Learning what a nanobody needs against the iron-sulfur subunit of ubiquinol-cytochrome c reductase

The target is the iron-sulfur subunit of ubiquinol-cytochrome c reductase, from an alphaproteobacterium; the sequence shown may be one domain of it.

Target sequence: MWRGKPVFIRNRTKDEIEAARKVDVATLPGGANSADDKRVKKDHENFLVLVGICTHLGCIPKGQSMNDAKGDFGGWFCPCHGSHYDTSGRIRKGPAPRDLEVPPYEFVSATKIKIG

Starting nanobody, the first reference, numbered straight along the chain: QVQLVESGGGLVQAGGSLRLSCAASGSPISRYATGWYRQAPGKQRDFLAVITLGGSTYYADSVKGRFTISRDNAKNTAYLQMNSLKVEDTAVYYCAAFDPRHPLIEYWGQGTQVTVSS

The two are predicted to dock like this:
């Protein structure tokens, strides 16, 4: 939790990273700012860190556990109004207007992240 | 605060059908997104289906085309119609409710056992 909000961390597979990198960001609401390489750390591209709050009306997206709903794009699915986020946490379908937020964070070791 | 009770589980032959019910009390079911999950012994809980507040539906690939989620607001009840049942569908089935006004709280039923015999 960060500022009372859940934080999602996914150790992405090669397939999940590749799927995120294939997407033409010009087609996305965030444009160039939605590029996967701007949403992860260069030396830790497998780790995606997101604020787990749907950008529509604030429900908690599902997708953190392996067997949960992941939507049509392999990422997260918000059950309240049907927003689908991809493997970079970007909005792909449904009413949410923006990507899931990437909070400020840094790696303090190979296995530890400081958020804030 | 909503309470959820599942019913309709039981023993069924492979290829058969069951309809599960998720009866809500204490609050109208229409205020929640409603989902169905299952957990087989020794496995993690699996997502199956969800119906959103607006009535749109989303299914796990493993049950798409065989299972149908629905909601009857007048009866305050959600349903999971399960067709073409397989032995691997054997599990405890749970319904869940998700409230946009209290998004950190999830409401769960106690579960109903479904056993599919060959």
């Amino acid at each position: 939790m960060w500022r009372g909000k859940p934080v999602f961390i996914r150790n992405r597979t090669k397939d999940e990273i590749e799927a995120a990198r294939k997407v033409d960001v010009a087609t996305l609401p965030g444009g160039a700012n939605s590029a996967d390489d701007k949403r992860v750390k260069k030396d830790h591209e497998n780790f995606l860190v997101l604020v787990g709050i749907c950008t529509h009306l604030g429900c908690i997206p599902k997708g953190q556990s392996m067997n949960d709903a992941k939507g049509d794009f392999g990422g997260w699915f918000c059950p309240c109004h049907g927003s689908h986020y991809d493997t970079s946490g970007r909005i792909r379908k449904g009413p949410a207007p923006r990507d899931l937020e990437v909070p400020p964070y840094e790696f303090v070791s190979a296995t530890k992240i400081k958020i804030g | 605060q909503v309470q959820l009770v599942e019913s309709g589980g039981g023993l069924v032959q492979a290829g058969g059908s069951l309809r599960l019910s998720c009866a809500a009390s204490g609050s109208p079911i229409s205020r929640y997104a409603t989902g169905w999950y299952r957990q087989a012994p020794g496995k993690q809980r699996d997502f199956l289906a969800v119906i959103t507040l607006g009535g749109s539906t989303y299914y796990a690939d493993s049950v798409k085309g065989r299972f149908t989620i629905s909601r009857d607001n007048a009866k305050n009840t959600a349903y999971l119609q399960m067709n073409s049942l397989k032995v691997e569908d054997t599990a405890v089935y749970y319904c869940a409710a998700f409230d946009p006004r209290h998004p950190l709280i999830e409401y769960w039923g106690q579960g109903t056992q479904v056993t599919v015999s060959s």

Every structure and every statement about binding here comes from computation, not from an experiment.

After the L53Y/Y58M swap in CDR2, does binding to the target go down?
Prediction: Yes, it goes down, and by a large margin. In the reference, Leu53 sits against the target's Cys80 and His81 and shares a backbone-to-backbone H-bond with Cys80. Tyr58 lies against the target's Ala69, Gly71, Phe77 and His84, and its side chain H-bonds to the backbone of Gly71. The variant has no reliable predicted placement, so its new contacts can't be read. One likely factor is that methionine has no hydroxyl to replace the one on Tyr58, but the two swaps aren't separated. The reference stays as it was.

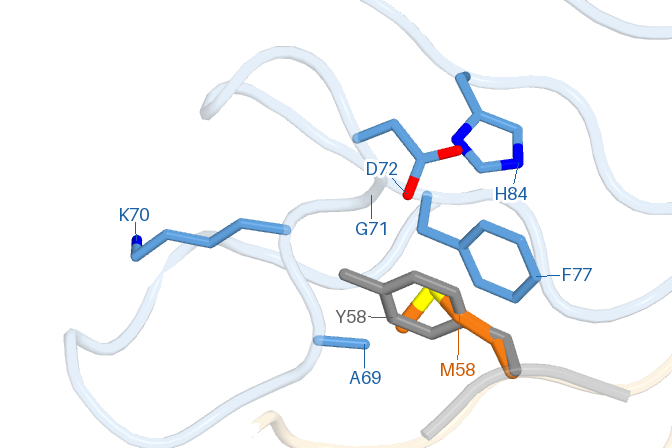
Close-up of Y58M, with the old side chain gray, the new one orange and the target's residues, among them Gly71, Phe77 and His84, blue. These views use one predicted model apiece and draw its polar contacts as dashes; the text counts only contacts that most of the models share.

Classify the effect of T52S/L53Y, two neighbors in CDR2, on interface affinity: enhancing, neutral or detrimental?
Prediction: Detrimental, strongly so. In the reference both residues rest against the target's Cys80 and His81, and Leu53 adds its backbone H-bond to Cys80. The model can't place this variant with confidence either. T52S is a mild change that trims one methyl group, while L53Y brings in a much bulkier ring, so crowding at 53 is a plausible cause, though not an isolated one. The reference is unchanged.

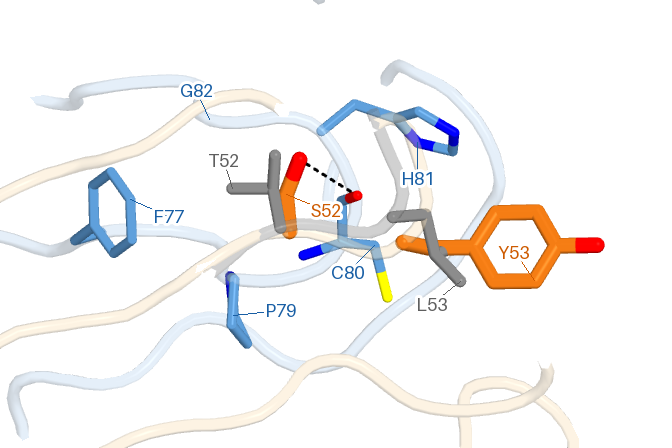
Close-up of T52S and L53Y beside the target's Pro79, Cys80 and His81.

Is G54D/P100D, one swap in CDR2 and one in CDR3, harmful or helpful to the complex with the target?
Prediction: Helpful, by a large margin. Gly54 only grazes the target's Cys80, and Asp54 does the same. Pro100 sits against Cys59 and Cys80 of the target; Asp100 makes only light contact with Leu57, Cys59, Cys80 and His81. Elsewhere, the binder's Tyr37, a framework residue, now rests against the target's Asp68. An acidic side chain may suit the polar surroundings of His81 better than proline does, but contacts this light don't really account for so large a gain, and the credit can't be divided. Both swaps are carried forward, and this variant is the new reference.

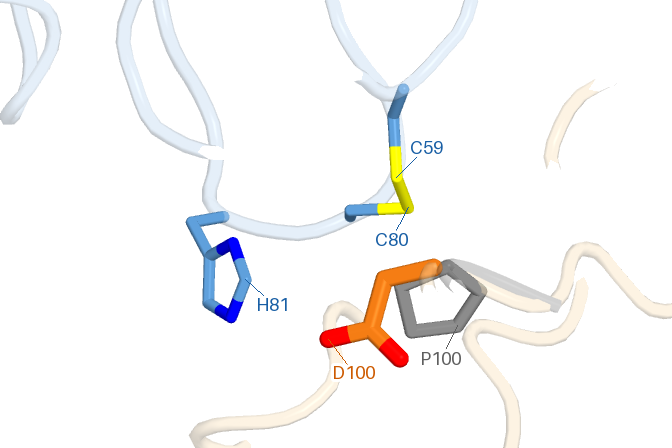
Close-up of P100D beside the target's Cys59, Cys80 and His81.

Does the L53M/Y58R variant, changed twice in CDR2, gain or lose affinity for the target?
Prediction: It loses affinity, heavily. Leu53 still has its backbone H-bond to the target's Cys80 in the reference, and Tyr58 still spans Ala69, Gly71, Phe77 and His84. The variant gives no dependable pose, so nothing can be said about where Met53 and Arg58 go. Arginine is long and charged, and probably a poor stand-in for an aromatic ring lying against Phe77. L53M is the gentler change on paper, yet its share is unknown. The reference stays.

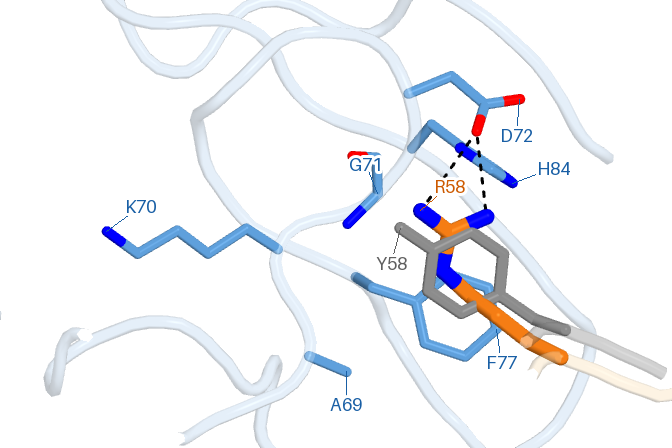
Close-up of Y58R beside the target's Gly71, Phe77 and His84.

Is binding gained or reduced with T52N/D100E, which pairs a CDR2 swap with a CDR3 swap?
Prediction: Reduced, by a large margin. Thr52 rests against the target's Cys80 and His81, and Asp100 lies lightly along Leu57, Cys59, Cys80 and His81. Both replacements look conservative: asparagine is still polar, and glutamate keeps the negative charge. Each is larger than what it replaces, however, and the variant has no trustworthy placement. Tight space around Cys80 and His81 would fit this result, without showing which swap matters more. The reference is kept.

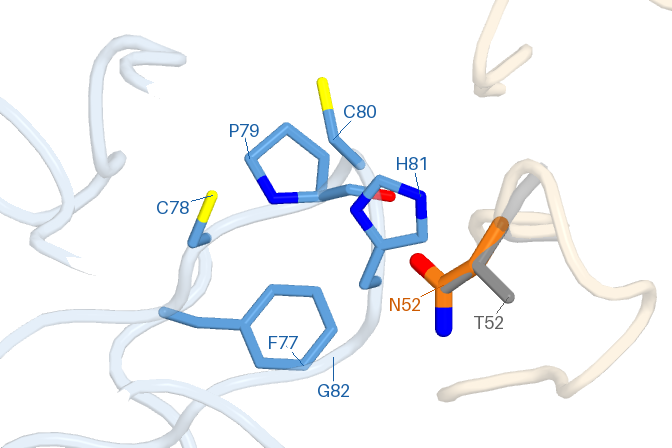
Close-up of T52N beside the target's Pro79, Cys80 and His81.

After the D54E/Y58T swap in CDR2, does binding to the target go down?
Prediction: Yes, it goes down, far below the reference. This time the pose can be read. Glu54 reaches the target's His81, where Asp54 only grazed Cys80, and the binder's Asp100 also settles against His81. At 58 the change runs the other way: Thr58 touches only Phe77, so the contacts with Ala69, Gly71 and His84 are gone, along with the H-bond to the backbone of Gly71. The likeliest reading is that the small threonine can't cover what the tyrosine covered, and that extra contact with His81 doesn't make up for it. The reference stands.

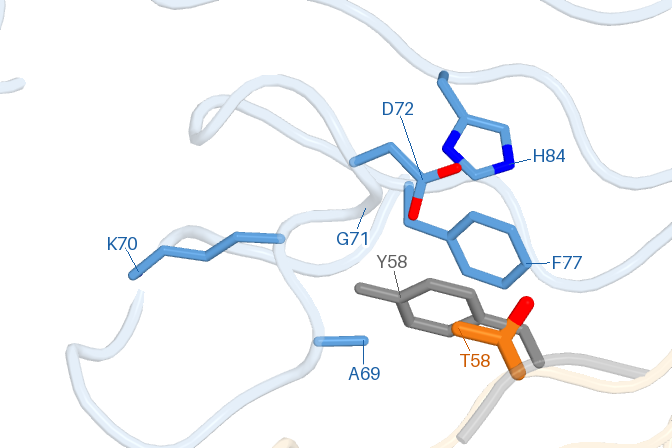
Close-up of Y58T beside the target's Ala69, Gly71, Phe77 and His84.

Classify the effect of D100W/P103W, both in CDR3, on interface affinity: enhancing, neutral or detrimental?
Prediction: Detrimental, by a wide margin. Asp100 has its light contacts around Cys59, Cys80 and His81, and Pro103 sits against the target's Cys59 and Ile60. The variant has no confident placement of its own. Two large indole rings are probably too much for a loop already close to the target, and D100W also removes a negative charge. Neither effect can be assigned to a single swap. The reference doesn't change.

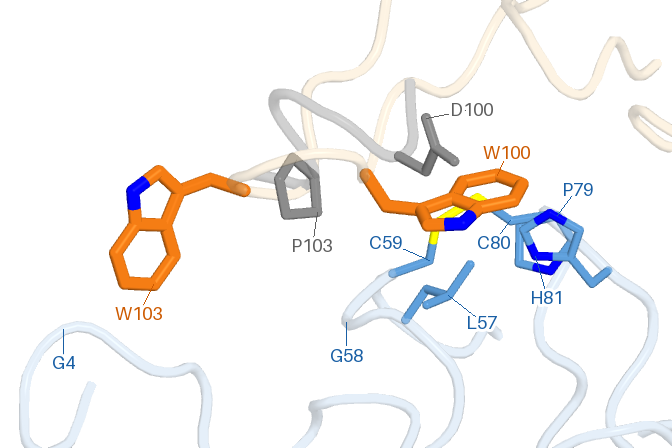
Close-up of P103W and D100W, with the variant laid onto the earlier design's pose, near the target's Cys59, Cys80 and His81.

Is L53R/Y58L in CDR2 harmful or helpful to the complex with the target?
Prediction: Harmful, strongly. Arg53 keeps the backbone H-bond to the target's Cys80, which doesn't depend on the side chain, but loses the side-chain contact with Cys80 and His81. Leu58 still touches Gly71 and Phe77, yet gives up Ala69, His84 and the H-bond to the backbone of Gly71. Contacts also vanish elsewhere: Tyr37 with Asp68, Val50 with Pro79, and Leu104 with Met1. Leucine at 58 is greasy but has no hydroxyl, which may be part of the cost. The reference remains.

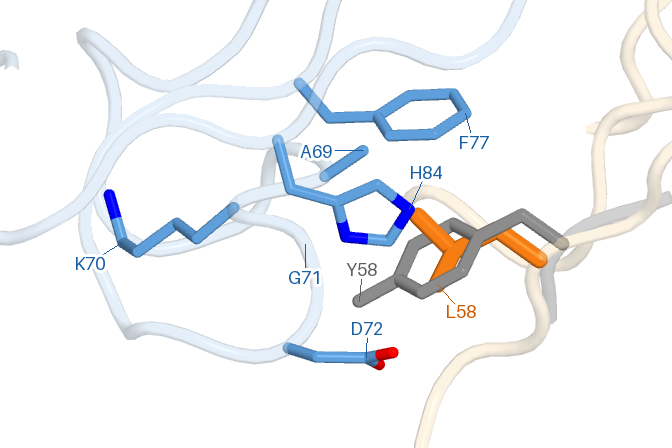
Close-up of Y58L beside the target's Ala69, Gly71, Phe77 and His84.

Does the T52L/F98K variant, with one swap in CDR2 and one in CDR3, gain or lose affinity for the target?
Prediction: It loses affinity, by a large margin. Thr52 lies against the target's Cys80 and His81, and Phe98 against Lys62 and Pro79. No reliable pose comes out for the variant. F98K puts a positive charge where the reference has a ring beside the target's own Lys62, so repulsion is a sensible suspect. T52L, which trades a polar group for a larger greasy one, may contribute too. The reference is unchanged.

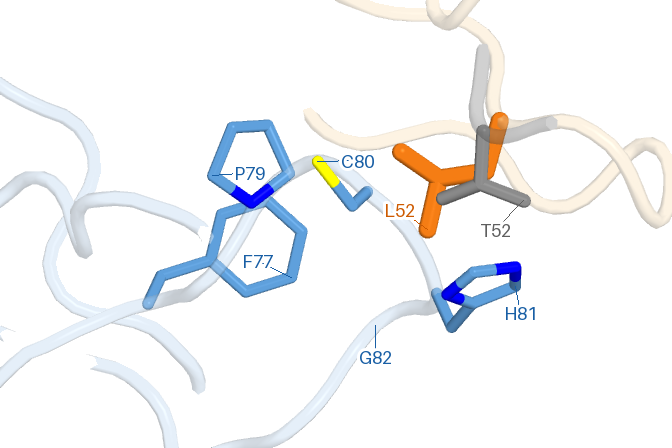
Close-up of T52L beside the target's Pro79, Cys80 and His81.

Is binding gained or reduced with Y58S/L104W, in CDR2 and CDR3?
Prediction: Reduced, and by a lot. Ser58 is left touching only the target's Phe77, much as Thr58 was, and the H-bond to the backbone of Gly71 is lost. Trp104 rests against Met1, Lys5 and Pro6, where Leu104 met Met1, Pro6 and Ile60. Thr52 picks up Phe77, while Asp46 loses its H-bond to Asn67 and Val50 loses Pro79. The small side chain at 58 probably leaves a gap that the larger one at 104 doesn't repay. The reference stays in place.

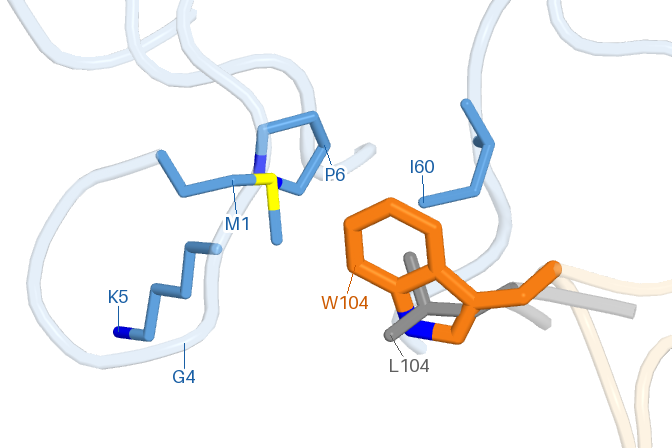
Close-up of L104W beside the target's Met1, Lys5, Pro6 and Ile60.

After the A33F/T52S swap, in CDR1 and CDR2, does binding to the target go down?
Prediction: Yes, it goes down, far below the reference. Ala33 is a small residue resting against the target's Pro79, and Thr52 sits nearby against Cys80 and His81. The variant can't be placed with confidence. Phenylalanine is far larger than alanine, so a clash at 33 is a fair guess, but T52S has now appeared in two poor variants and can't be cleared. The reference is kept.

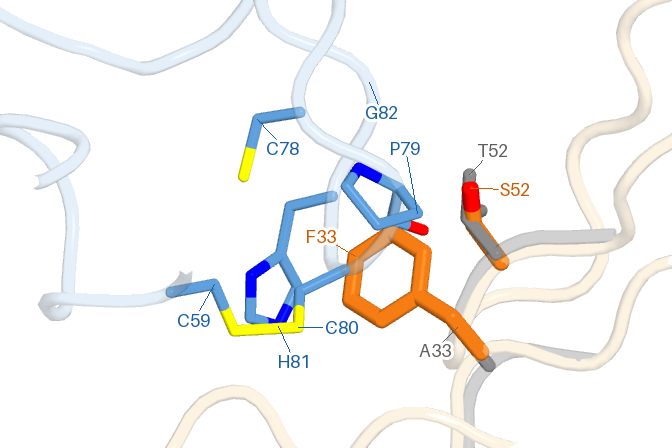
Close-up of T52S and A33F, with the variant laid onto the earlier design's pose, near the target's Pro79, Cys80 and His81.

Classify the effect of L104Y/E106W, both in CDR3, on interface affinity: enhancing, neutral or detrimental?
Prediction: Detrimental, strongly. Leu104 sits against the target's Met1, Pro6 and Ile60, a mostly greasy patch, and Glu106 forms a salt bridge with the target's Lys62. The variant has no dependable pose. Tryptophan carries no negative charge, so it can't form that salt bridge, which probably matters here, although L104Y may also do harm. The reference stands.

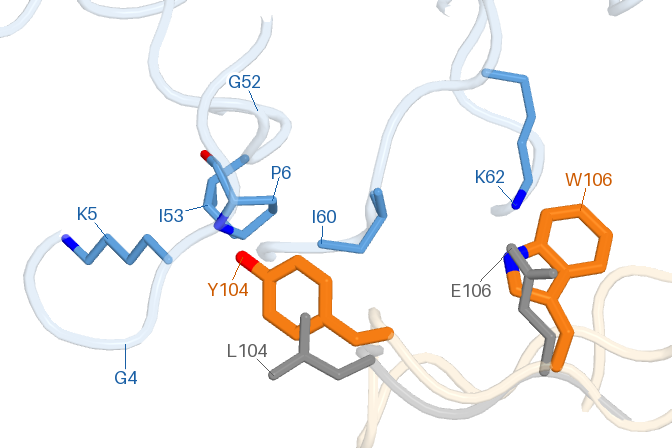
Close-up of L104Y and E106W, with the variant laid onto the earlier design's pose, near the target's Pro6, Ile60 and Lys62.

Is V50T/F98D, in CDR2 and CDR3, harmful or helpful to the complex with the target?
Prediction: Harmful, by a large margin. Val50 lies against the target's Phe77 and Pro79, and Phe98 against Lys62 and Pro79. Both swaps make the binder more polar at this spot, and the model finds no confident placement. An acid at 98 could in principle attract Lys62, so charge alone doesn't predict this result; losing greasy surface next to Pro79 is the simpler inference. The reference doesn't change.

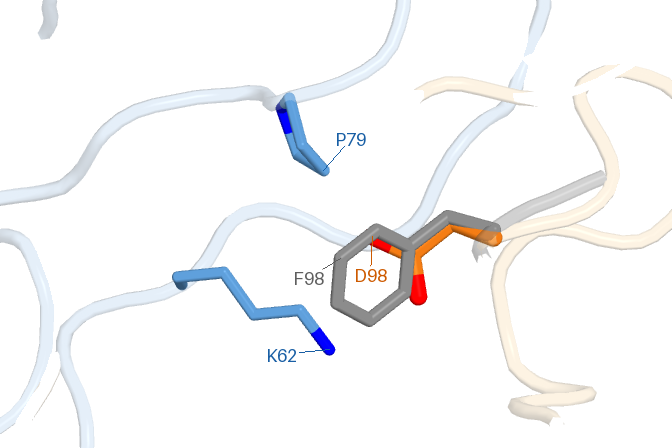
Close-up of F98D, with the variant laid onto the earlier design's pose, near the target's Lys62 and Pro79.

Does the L53I/D54H variant, changed at two neighbors in CDR2, gain or lose affinity for the target?
Prediction: It loses affinity, clearly though less drastically than many variants above. Ile53 keeps everything Leu53 had: the backbone H-bond to Cys80 and the contact with Cys80 and His81. His54 now rests against His81, as does Asp100. What disappears is Tyr37's H-bond to and contact with the target's Asp68. Since the contacts at 53 are intact, D54H, which removes a negative charge, is the likelier source of trouble, but that remains unproven. The reference stays.

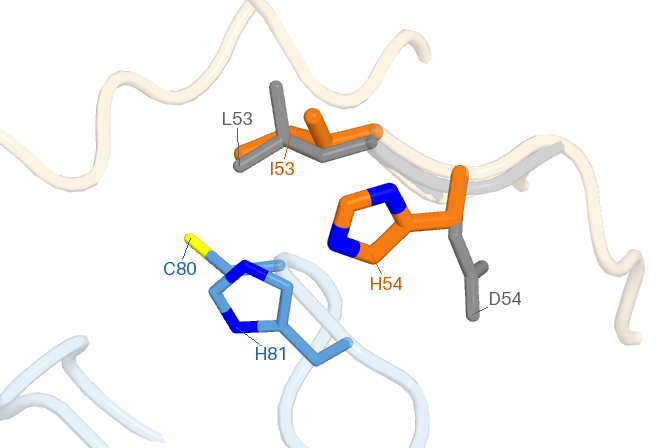
Close-up of L53I and D54H beside the target's Cys80 and His81.

Is binding gained or reduced with V50F/F98W, in CDR2 and CDR3?
Prediction: Gained, clearly. Val50 touches the target's Phe77 and Pro79; Phe50 touches those and adds Lys62 and Ala69. Trp98 keeps the same partners as Phe98, Lys62 and Pro79. The larger aromatic side chain at 50 probably covers more of the target's surface. The contacts favor V50F as the main contributor, but F98W isn't tested alone. Both swaps are carried forward, and this variant becomes the reference.

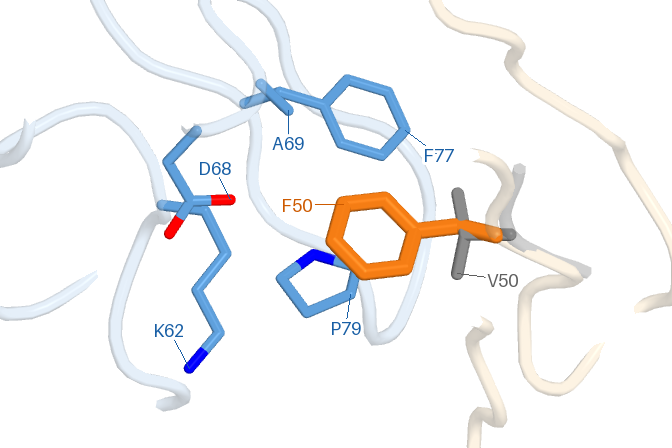
Close-up of V50F beside the target's Lys62, Ala69, Phe77 and Pro79.

After the F50Y/L53F swap in CDR2, does binding to the target go down?
Prediction: Yes, it goes down, by a clear but not extreme amount. On contacts alone this is surprising. Tyr50 keeps all of Phe50's partners and adds an H-bond to the target's Asp68, and Phe53 keeps Leu53's contacts with Cys80 and His81 and the backbone H-bond. Ala33 even gains Cys80, while Pro103 loses Cys59. The contacts don't explain the drop; added bulk at 53 is one possibility. The reference is unchanged.

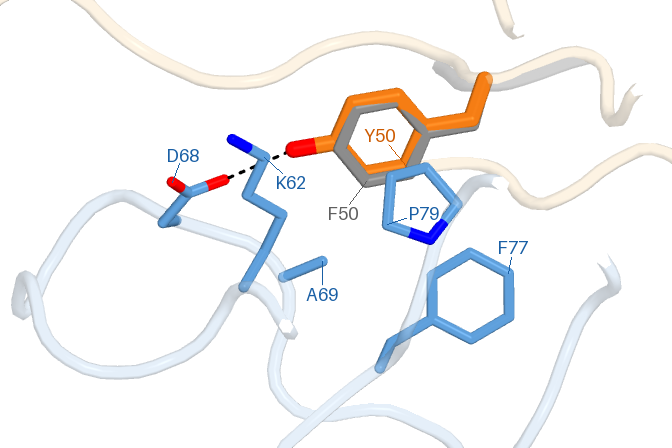
Close-up of F50Y beside the target's Lys62, Asp68, Phe77 and Pro79.

Classify the effect of L53T/E106M, in CDR2 and CDR3, on interface affinity: enhancing, neutral or detrimental?
Prediction: Detrimental, by a wide margin. Leu53 offers a greasy side chain to Cys80 and His81, and Glu106 holds its salt bridge with the target's Lys62. The variant has no trustworthy pose. Methionine is uncharged, so the salt bridge can't form, just as with tryptophan at 106 earlier. Threonine at 53 is smaller and more polar than leucine and may add to the loss. The reference is kept.

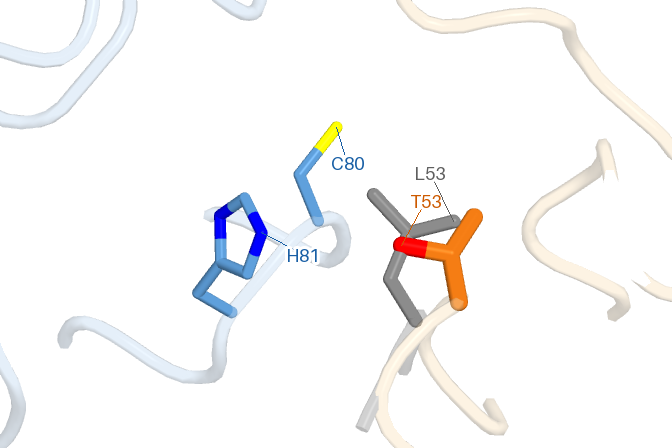
Close-up of L53T beside the target's Cys80 and His81.

Is L53I/D99T, in CDR2 and CDR3, harmful or helpful to the complex with the target?
Prediction: Helpful, clearly. Ile53 again keeps the backbone H-bond to Cys80 and the contact with Cys80 and His81. Asp99 has no steady partner on the target, and Thr99 only brushes Cys59 and Cys80. Asp100 gains Leu57, but Pro103 loses Ile60 and Leu104 loses Met1 and Pro6. More contact is lost than won, so the contacts don't explain the improvement. Both swaps are carried forward into a new reference.

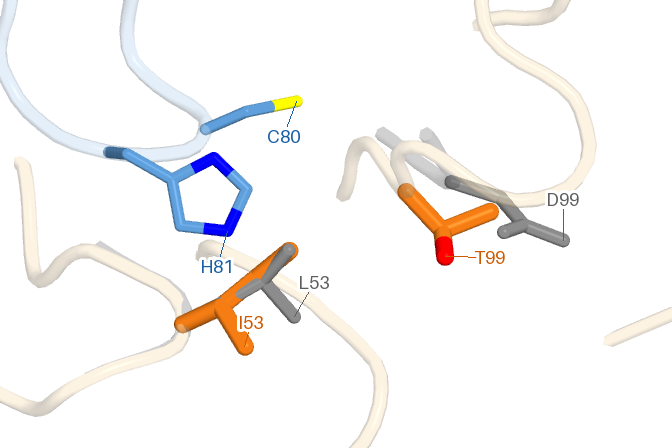
Close-up of L53I and D99T beside the target's Cys80 and His81.

Does the I53L/Y58N variant, changed twice in CDR2, gain or lose affinity for the target?
Prediction: It loses affinity, by a large margin. I53L merely restores the leucine of earlier references, which worked well enough there. Y58N replaces the ring that lies against Ala69, Gly71, Phe77 and His84 with a short polar side chain, and no confident pose results. Losing the aromatic ring is therefore the more likely cause. The reference stays as it was.

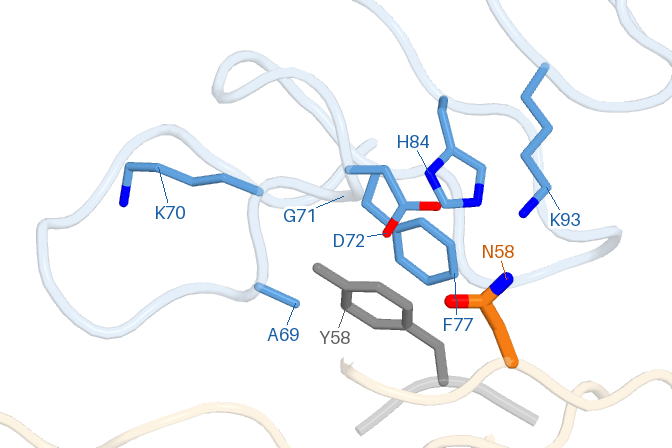
Close-up of Y58N beside the target's Ala69, Gly71, Phe77 and His84.

The best design overall is therefore the L53I/D99T variant, which also carries G54D, P100D, V50F and F98W. It is predicted to bind far better than the starting nanobody, with a confidently modelled interface.

Final sequence: QVQLVESGGGLVQAGGSLRLSCAASGSPISRYATGWYRQAPGKQRDFLAFITIDGSTYYADSVKGRFTISRDNAKNTAYLQMNSLKVEDTAVYYCAAWTDRHPLIEYWGQGTQVTVSS

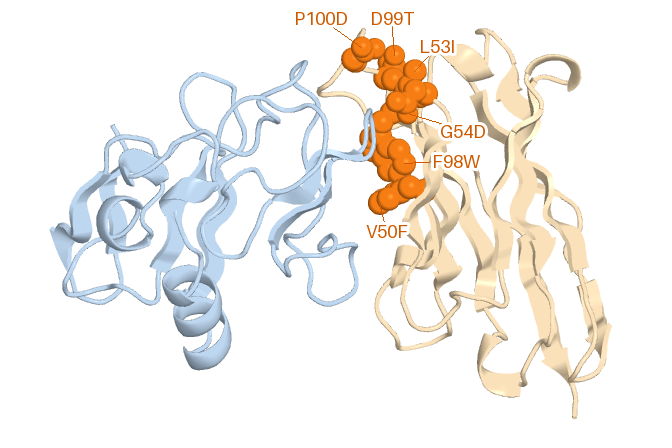
The whole final complex, with the target pale blue, the binder pale orange and the side chains that differ from the start shown as orange spheres.

What does this target want from a binder? The predictions favor keeping Tyr58 above all. Methionine, arginine, threonine, leucine, serine and asparagine all come with large losses there, and although each arrived with a second swap, the pattern is consistent: an aromatic ring against Phe77 plus a hydroxyl for the backbone of Gly71. Position 53, beside Cys80 and His81, favors a mid-sized greasy side chain. Leucine and isoleucine both serve, while tyrosine, phenylalanine, methionine, arginine and threonine all appear in weaker variants.

Near Phe77 and Pro79, the predictions favor broad, greasy surface: phenylalanine at 50 and tryptophan at 98, a pair that was tested only together. Lysine or aspartate at 98 is best avoided. Small residues suit the tighter spots, alanine at 33 and threonine at 52, where even serine appears only in losing pairs. Aspartate is favored at 54 and 100, though light contacts leave the reason open. Glu106 is worth keeping for its salt bridge with Lys62, and Leu104 and Pro103 are safer left alone than made bulky. Asp46 and Phe47, never varied here, meet Asn67 in the final model and are sensible to preserve. Because every variant changed two positions at once, testing these swaps singly is the natural next step.